# Recognition of a Pontibacter cAMP-binding domain by a minibinder

The target was a Pontibacter cAMP-binding domain, of the kind found in CRP and in regulatory subunits of cAMP-dependent protein kinases.

Target sequence: MISQTEELWQALHAHYPLDAALKRQLQRIFTQKHYARNHFLAKPGSTARHAWFVRKGAVRAYQLDKTRGTEVVSWLWLDGDLVWAADSFCRRLPTRLFIQLLEDSVLQVVSRQDLDHTLEHFPQYRHLERAVAESFHHRLHQHYHRRVSLPATARYQHLLQTRPQLFLRVPVKDIASFLGMFPDTLSRLRGKR

Its site consisted mainly of helices and loops, mixing nonpolar side chains with arginines and histidines. The binder had 63 residues, forming two helices joined by a loop.

Starting binder: MSYKEMLKKVEKLYEKLFEKLYKQDKKGGGNLDEPIEVTEEEKELLDLYAEYEFKYFYDPDFE

Modelled complex:
């Protein structure tokens, strides 16, 4: 049932070394599921009960801007990424996010309940969870910092340099929202030489 | 200050900063080579929020 590839375990191991016992436990509790494009993994007001690893797919996290009636993308995930409602998962608080698939996707899924049981029997799991959360929080904060500290041209160039696959896989409107610019602006920046 | 109060302040700040970002953008007709203006006080609030957000995710008793 668990993936025959090592991508998930390598991704987790990069955050915190997996001993054999913890790895076997995680192999038992992750399952693989197929999801259709536009499916919601989370909606505002729900409490996160799962986390995901993207075997193949594209996922966005966003909120609705009530004042402007627009979607504000806060994060984008692609193949090899760990996905969760960060504002909800660890503390079991209601999320403020929509988390939505941008394409037909194959995800490996684990329940919060199974991770709680893992922590009870494999206390070292705590260190893995903390490392994953710290890494995500750091990247998210750096992203928000760039939006307020860098001009539009530099934000675009930084994203192209660091996450070029987004421009192949994700609609222009979502990348533009993620960068804090209009889609027309992003298209013009991409057309420059 | 509580996390809920901080979140409310940060939400208002992001709303203000988004308005500045898109106003400067002018759909590509604005100045794309300069950042928006952010006051030192606004930067401090964003940094404080990032710190609280991290603590909040790991401390179940944090208020």
């Amino acid at each position: 049932m668990i993936s025959q590839t090592e991508e998930l375990w390598q991704a987790l191991h990069a955050h915190y070394p997996l001993d054999a016992a913890l790895k076997r436990q995680l192999q038992r509790i992750f399952t693989q599921k197929h999801y259709a494009r536009n499916h919601f993994l989370a909606k505002p007001g729900s409490t996160a009960r799962h986390a995901w690893f993207v075997r193949k797919g594209a996922v966005r996290a966003y909120q609705l801007d009530k004042t402007r009636g627009t979607e504000v993308v806060s994060w984008l995930w692609l193949d090899g990424d760990l996905v969760w409602a960060a504002d909800s998962f660890c503390r079991r608080l209601p999320t403020r996010l929509f988390i939505q698939l941008l394409e037909d996707s194959v995800l490996q899924v684990v329940s919060r309940q199974d991770l709680d049981h893992t922590l009870e029997h494999f206390p070292q799991y705590r260190h893995l969870e903390r490392a994953v959360a710290e890494s995500f929080h750091h990247r998210l904060h750096q992203h928000y910092h760039r939006r307020v500290s860098l001009p539009a041209t530099a934000r675009y160039q930084h994203l192209l340099q660091t996450r070029p696959q987004l421009f192949l896989r994700v609609p222009v409107k979502d990348i533009a929202s993620f960068l804090g610019m209009f889609p027309d602006t992003l298209s013009r920046l991409r057309g420059k030489r | 200050m509580s996390y809920k109060e901080m979140l409310k302040k940060v939400e208002k700040l992001y709303e203000k900063l988004f308005e500045k970002l898109y106003k400067q953008d002018k759909k590509g007709g604005g100045n794309l080579d300069e950042p928006i203006e952010v006051t030192e006080e606004e930067k401090e609030l964003l940094d404080l929020y990032a710190e609280y957000e991290f603590k909040y995710f790991y401390d179940p008793d944090f208020e």

Below, residues numbered above 63 belong to the target, and the rest to the binder. All structures were modeled, and every verdict on binding was a prediction drawn from them rather than a measurement.

## Round 1: D25Q, F57H, D59A

Relative to the starting design, the first incumbent, these swaps greatly weakened the predicted association. Q25 kept the hydrogen bond to T185 and added others, H57 lost the phenylalanine's packing on A86 but bonded to the D87 backbone, and A59 retained a backbone bond to R91. Lost contacts at F18, K27 and G28 may have outweighed the gains.

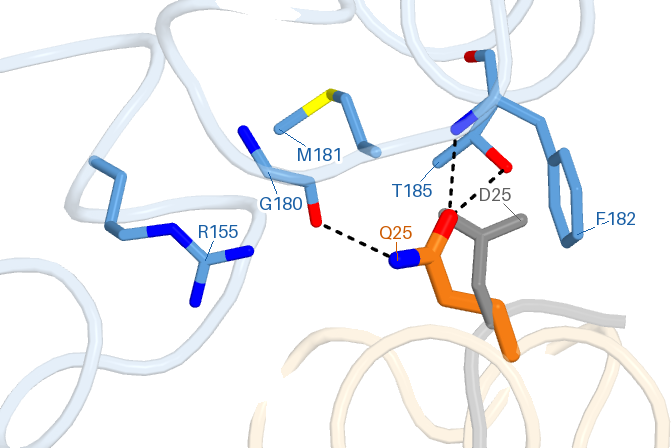
D25Q beside target G180, M181, F182 and T185, with the old side chain gray, the new orange and target residues blue. The close-ups each come from a single predicted structure, whose polar contacts are dashed; the text goes by what most predictions agree on, which may be fewer bonds.

## Round 2: D25N, A50F

The D25N/A50F variant was predicted to perform worse than the incumbent. In helix 2, F50 extended alanine's packing on H141 to H137, L140 and Y144. In helix 1, however, N25 lost M181 and the hydrogen bond to T185, perhaps because a neutral amide accepts such bonds less strongly than a carboxylate.

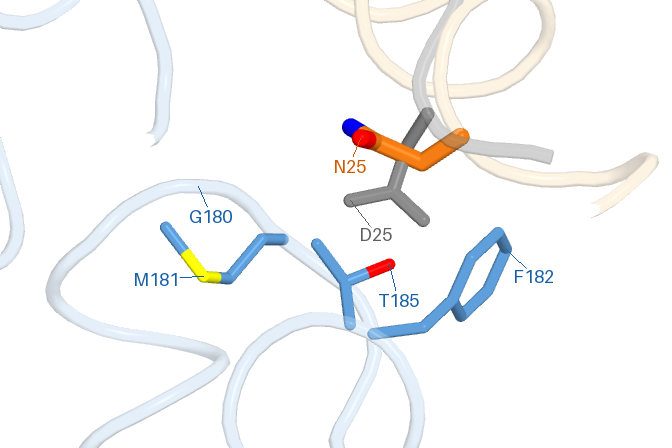
D25N with target M181, F182 and T185.

## Round 3: Y22S, F54S

Y22S with F54S was expected to strongly disfavor complex formation, and no reliable pose emerged. Y22 had rested against R68 and G180–F182, and F54 against E134 and H137. Serine was probably too small to replace these rings, one on each helix.

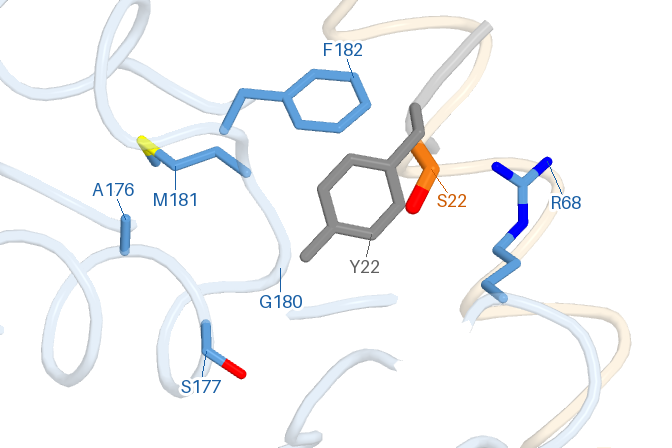
Y22S with target R68, G180, M181 and F182.

## Round 4: D25N, Y58N

The computed effect of D25N with Y58N on binding was very unfavorable. The variant could not be placed with confidence. D25 had bonded to T185 and Y58 had covered A133, so either loss could have contributed.

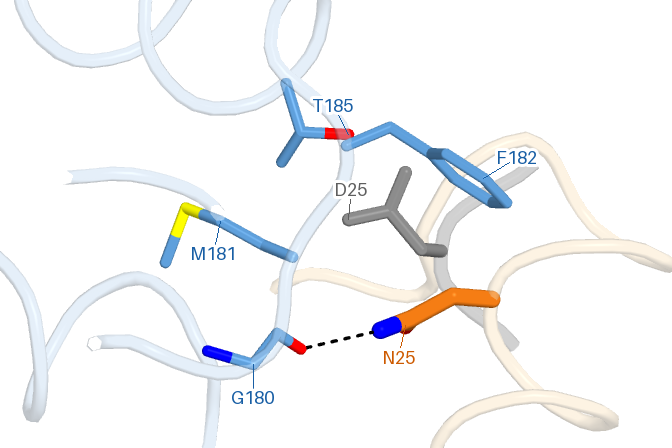
D25N near target G180, M181, F182 and T185.

## Round 5: D25R, K27I

Modeling D25R with K27I indicated severely impaired binding, without a dependable pose. Both original residues had touched F182. A long, positive arginine was presumably a poor substitute for the short aspartate bonded to T185.

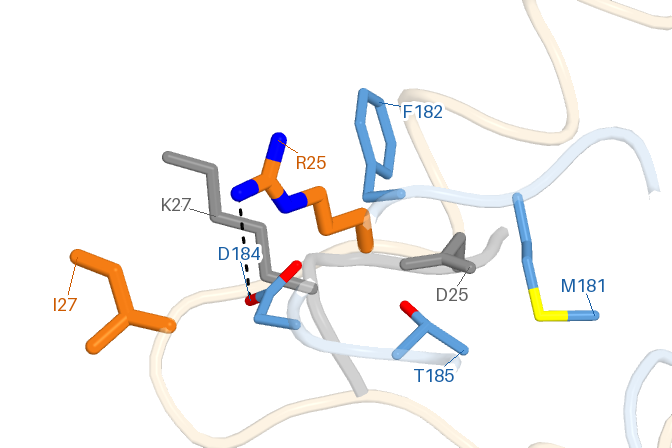
D25R and K27I with target F182, D184 and T185.

## Round 6: P35K, Y56F, F57L

Relative to the incumbent, these swaps left the predicted association about the same, and none was kept. In the loop, K35 retained P151 but lost L150. In helix 2, L57 still met D87, while F56 preserved the contacts with R91 and L93, suggesting that the tyrosine hydroxyl was dispensable.

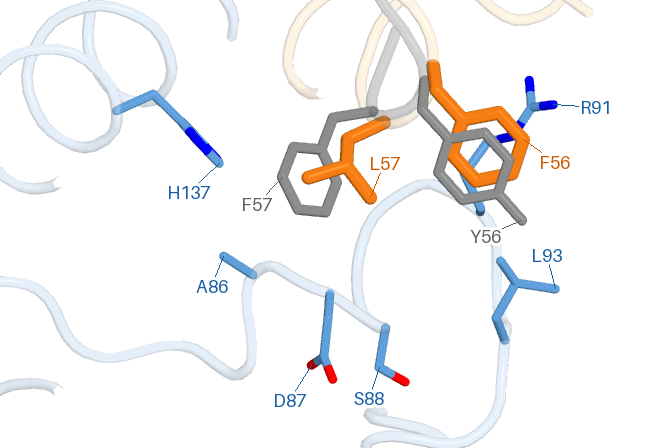
F57L and Y56F with target D87, R91 and L93.

## Round 7: L7K, G28N, P35K

This variant was predicted to perform on par with the incumbent, which stayed. K7 replaced leucine's packing on R96 with a nearby like charge, and N28 lost glycine's backbone bond to T185. K35 added S149 to proline's contacts, and this, with new packing elsewhere, may have compensated.

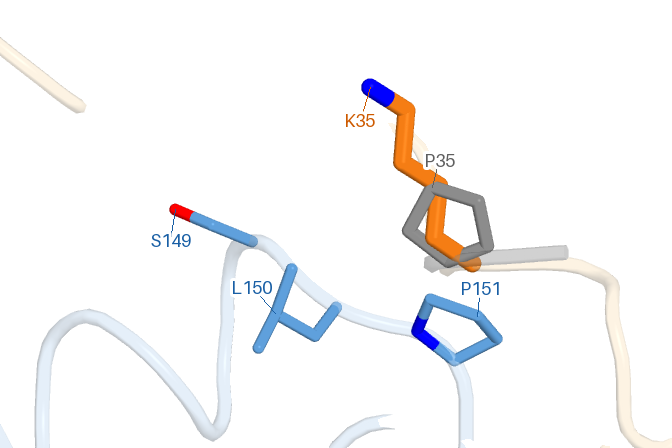
P35K with target S149, L150 and P151.

## Round 8: Y22L, G28H, Y58W

Together these swaps were expected to disfavor complex formation. Lacking a hydroxyl, L22 lost the hydrogen bond to the M181 backbone, and H28 lost the bond to T185. The larger W58 reached beyond A133 to C90 and E129, apparently without making up the difference.

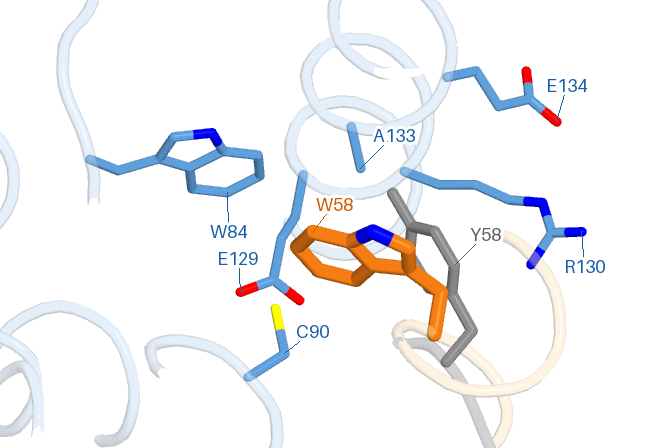
Y58W with target C90, E129 and A133.

## Round 9: Y14F, D33Y, P35F

The predicted effect of these swaps was strongly unfavorable. Y14 had leaned on Y144, D33 had hydrogen-bonded to T153, and P35 had fitted against L150 and P151. Two bulky rings may have disrupted the loop, although no trustworthy structure was available to check this.

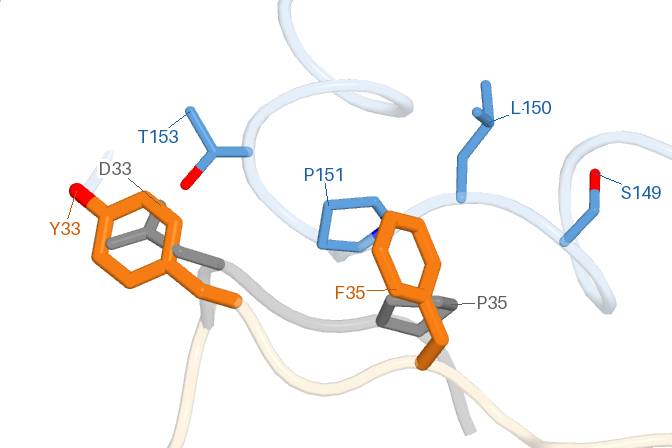
P35F and D33Y with target L150, P151 and T153.

## Round 10: L17F, L21S, Y56R

Modeling these swaps gave greatly impaired binding. Where both leucines had only grazed the target, F17 met V148 and S21 bonded to R155. R56 kept its backbone bond to R91 but lost the ring's packing on R91 and L93, plausibly a costly exchange beside a positive residue.

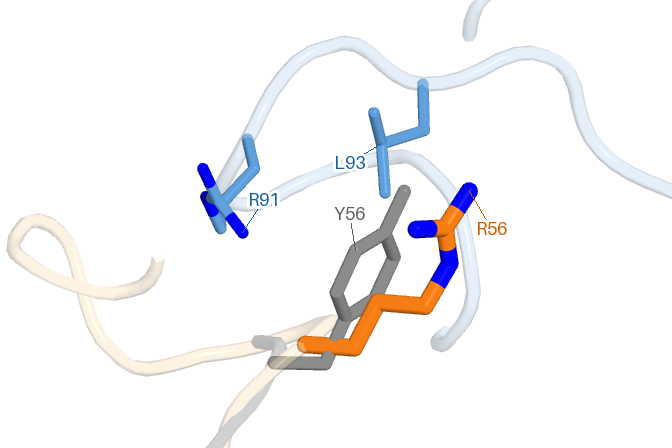
Y56R with target R91 and L93.

## Round 11: K27I, D33L, Y58D

Compared with the incumbent, these swaps sharply weakened the predicted association and left the pose uncertain. K27 had touched F182, D33 had bonded to T153, and Y58 had lain on A133. A leucine side chain cannot hydrogen-bond, and aspartate probably suited the A133 methyl group poorly.

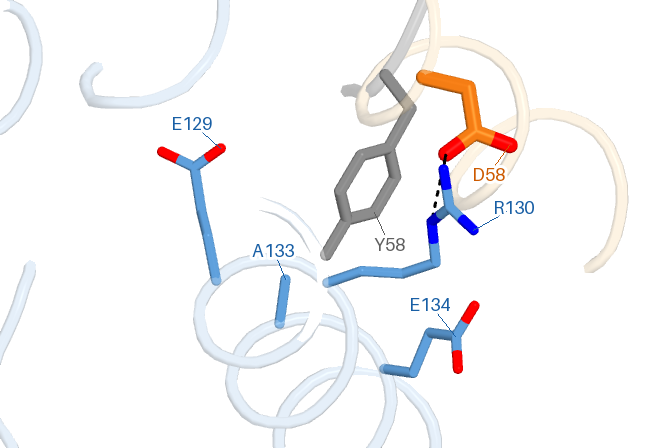
Y58D with target E129, A133 and E134.

## Round 12: F18D, K43L

The F18D/K43L variant was predicted to perform better than the incumbent and replaced it. In helix 1, F18 had lain against V72 and R147, whereas D18 formed a salt bridge with R147. Position 43 made no steady contact before or after, so charge pairing was the likelier cause, though neither swap was tested alone. L17 also gained V148, and D47 bonded to H145.

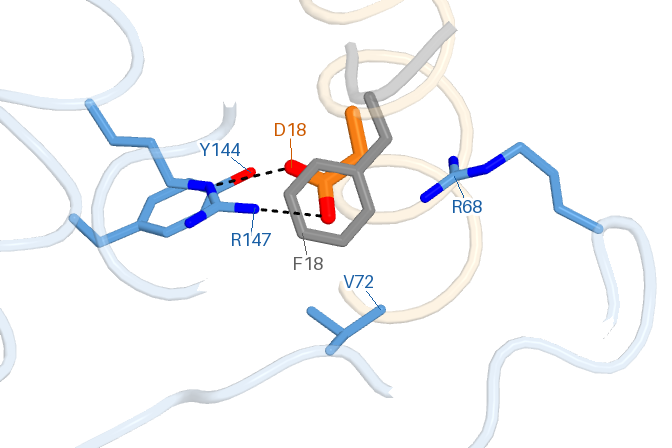
F18D with target V72 and R147.

## Round 13: L21A, E34R

L21A with E34R was expected to disfavor complex formation relative to the new incumbent. L21 had now settled against R147, which alanine failed to reach, and Y22 also lost some packing. Position 34 only brushed P151 in either form, pointing tentatively to the shortened side chain at 21.

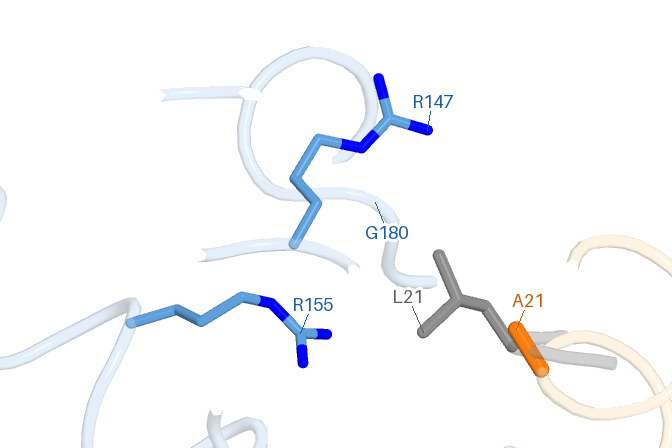
L21A with target R147, R155 and G180.

## Round 14: L21K, F57S

The computed effect of L21K with F57S was highly unfavorable. K21 put a positive charge beside R147 in place of nonpolar packing, while S57 exchanged the ring's contact with D87 for glancing ones. Repulsion and lost packing may both have mattered.

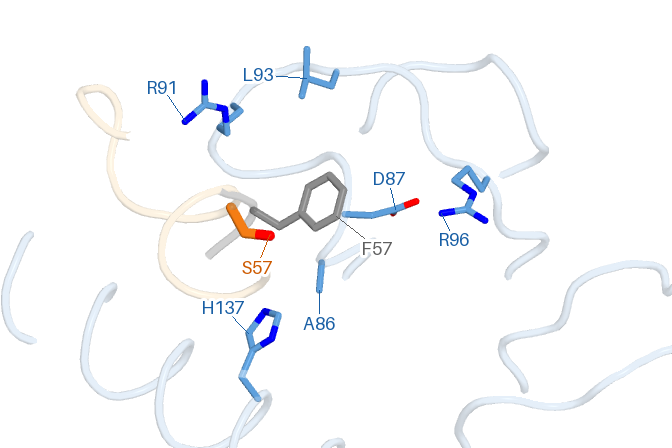
F57S with target A86, D87, R91 and H137.

## Round 15: M6L, Y14K, F57L

Modeling these swaps indicated improved binding, and all three entered the incumbent. Position 6 remained without steady contact, K14 lay against Y144 as tyrosine had, and L57 kept D87. The D47 hydrogen bond moved from H145 to H141. These small contact changes did not explain the gain.

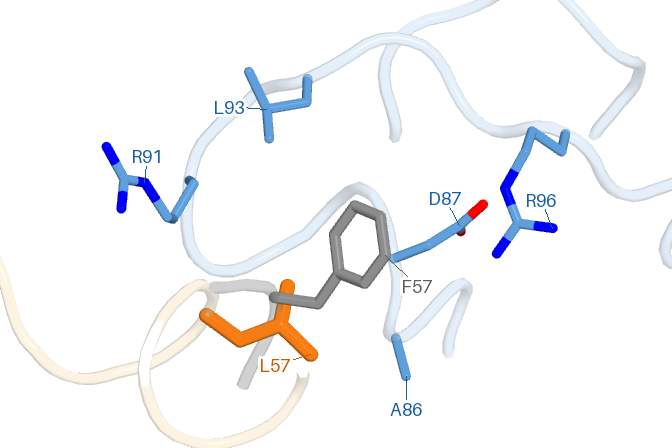
F57L with target A86, D87 and R91.

## Round 16: E15K, K55R

E15K with K55R did not appreciably alter the predicted association, and the incumbent stood. E15 had only skimmed T67, and K15 made no lasting contact. Neither lysine nor arginine at 55 engaged the target, consistent with both positions being peripheral.

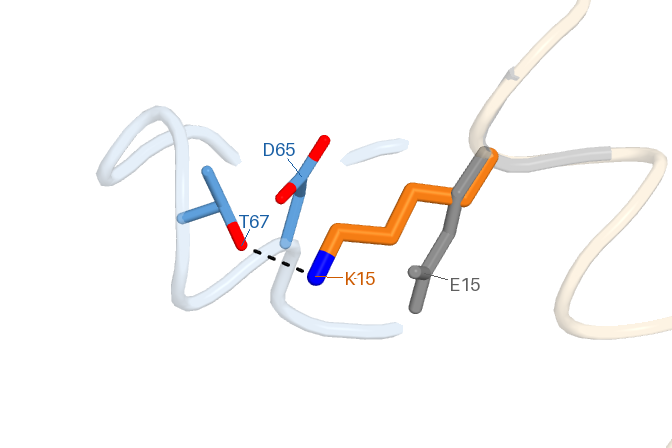
E15K with target D65 and T67.

## Round 17: E34F, I36A, Y58Q

This variant was predicted to perform far worse than the incumbent and yielded no credible pose. E34 had scarcely reached P151, but I36 had covered V148 and Y58 had covered A133. Removing nonpolar bulk from both patches was a plausible cause.

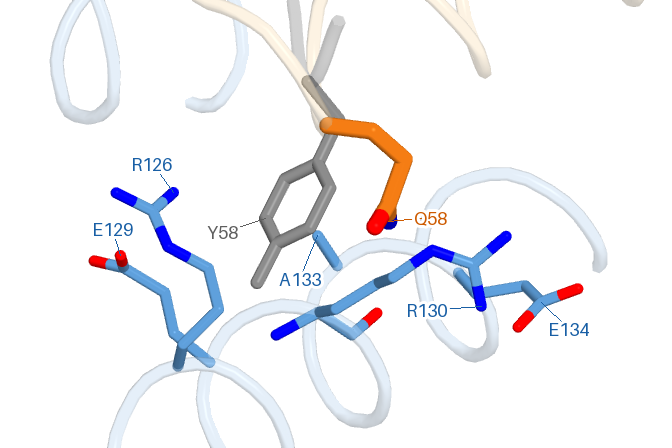
Y58Q, laid onto the earlier design's pose, with target R130, A133 and E134.

## Round 18: K26E, P35V, L46A

These swaps were expected to disfavor complex formation strongly. E26 lost a marginal contact with F182, while V35 retained proline's partners and added S149. In helix 2, A46 lost leucine's packing on Y144, and V38 in the loop left V148, suggesting a loosened hydrophobic patch.

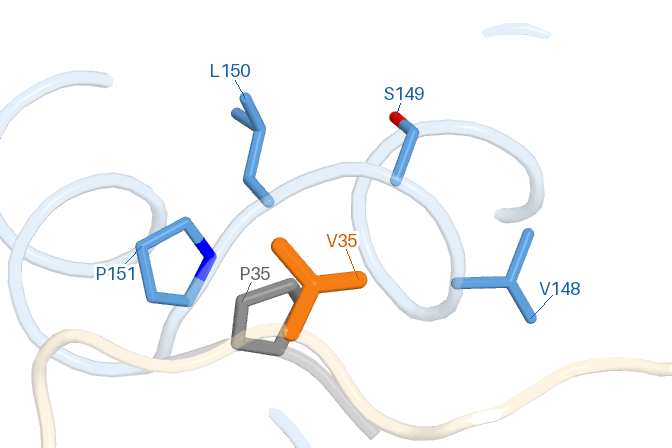
P35V with target S149, L150 and P151.

## What the target wants from a binder

The best design came from round 15 and carried M6L, Y14K, F18D, K43L and F57L. Its predicted binding was far better than that of the start.

Final binder: MSYKELLKKVEKLKEKLDEKLYKQDKKGGGNLDEPIEVTEEELELLDLYAEYEFKYLYDPDFE

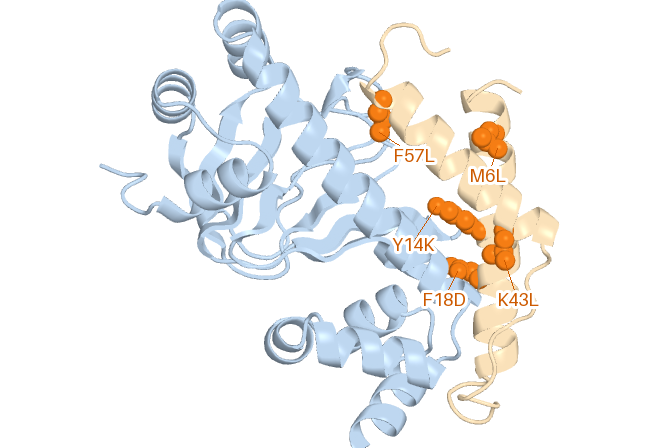
The final complex, with the target pale blue, the binder pale orange and side chains differing from the start as orange spheres.

Because swaps always came in groups, preferences at single positions remained inferences. On helix 1, the predictions favored aspartate at 18 and leucine at 21 against target R147, with tyrosine at 22 and aspartate at 25 supplying packing and hydrogen bonds around M181–T185. In the loop, they favored keeping L32 and D33 bonded to T153, and nonpolar I36 and V38 on V148. On helix 2, they favored leucine at 46 against Y144, aromatic rings at 54, 56 and 58, and leucine or phenylalanine at 57.

Lysine was tolerated at 14, 15 and 35. The predictions went against variants that replaced D25 or D33, put positive charge at 21 or 56 beside target arginines, or traded the large packing residues at 21, 22, 36, 46, 54, 57 and 58 for small or polar ones.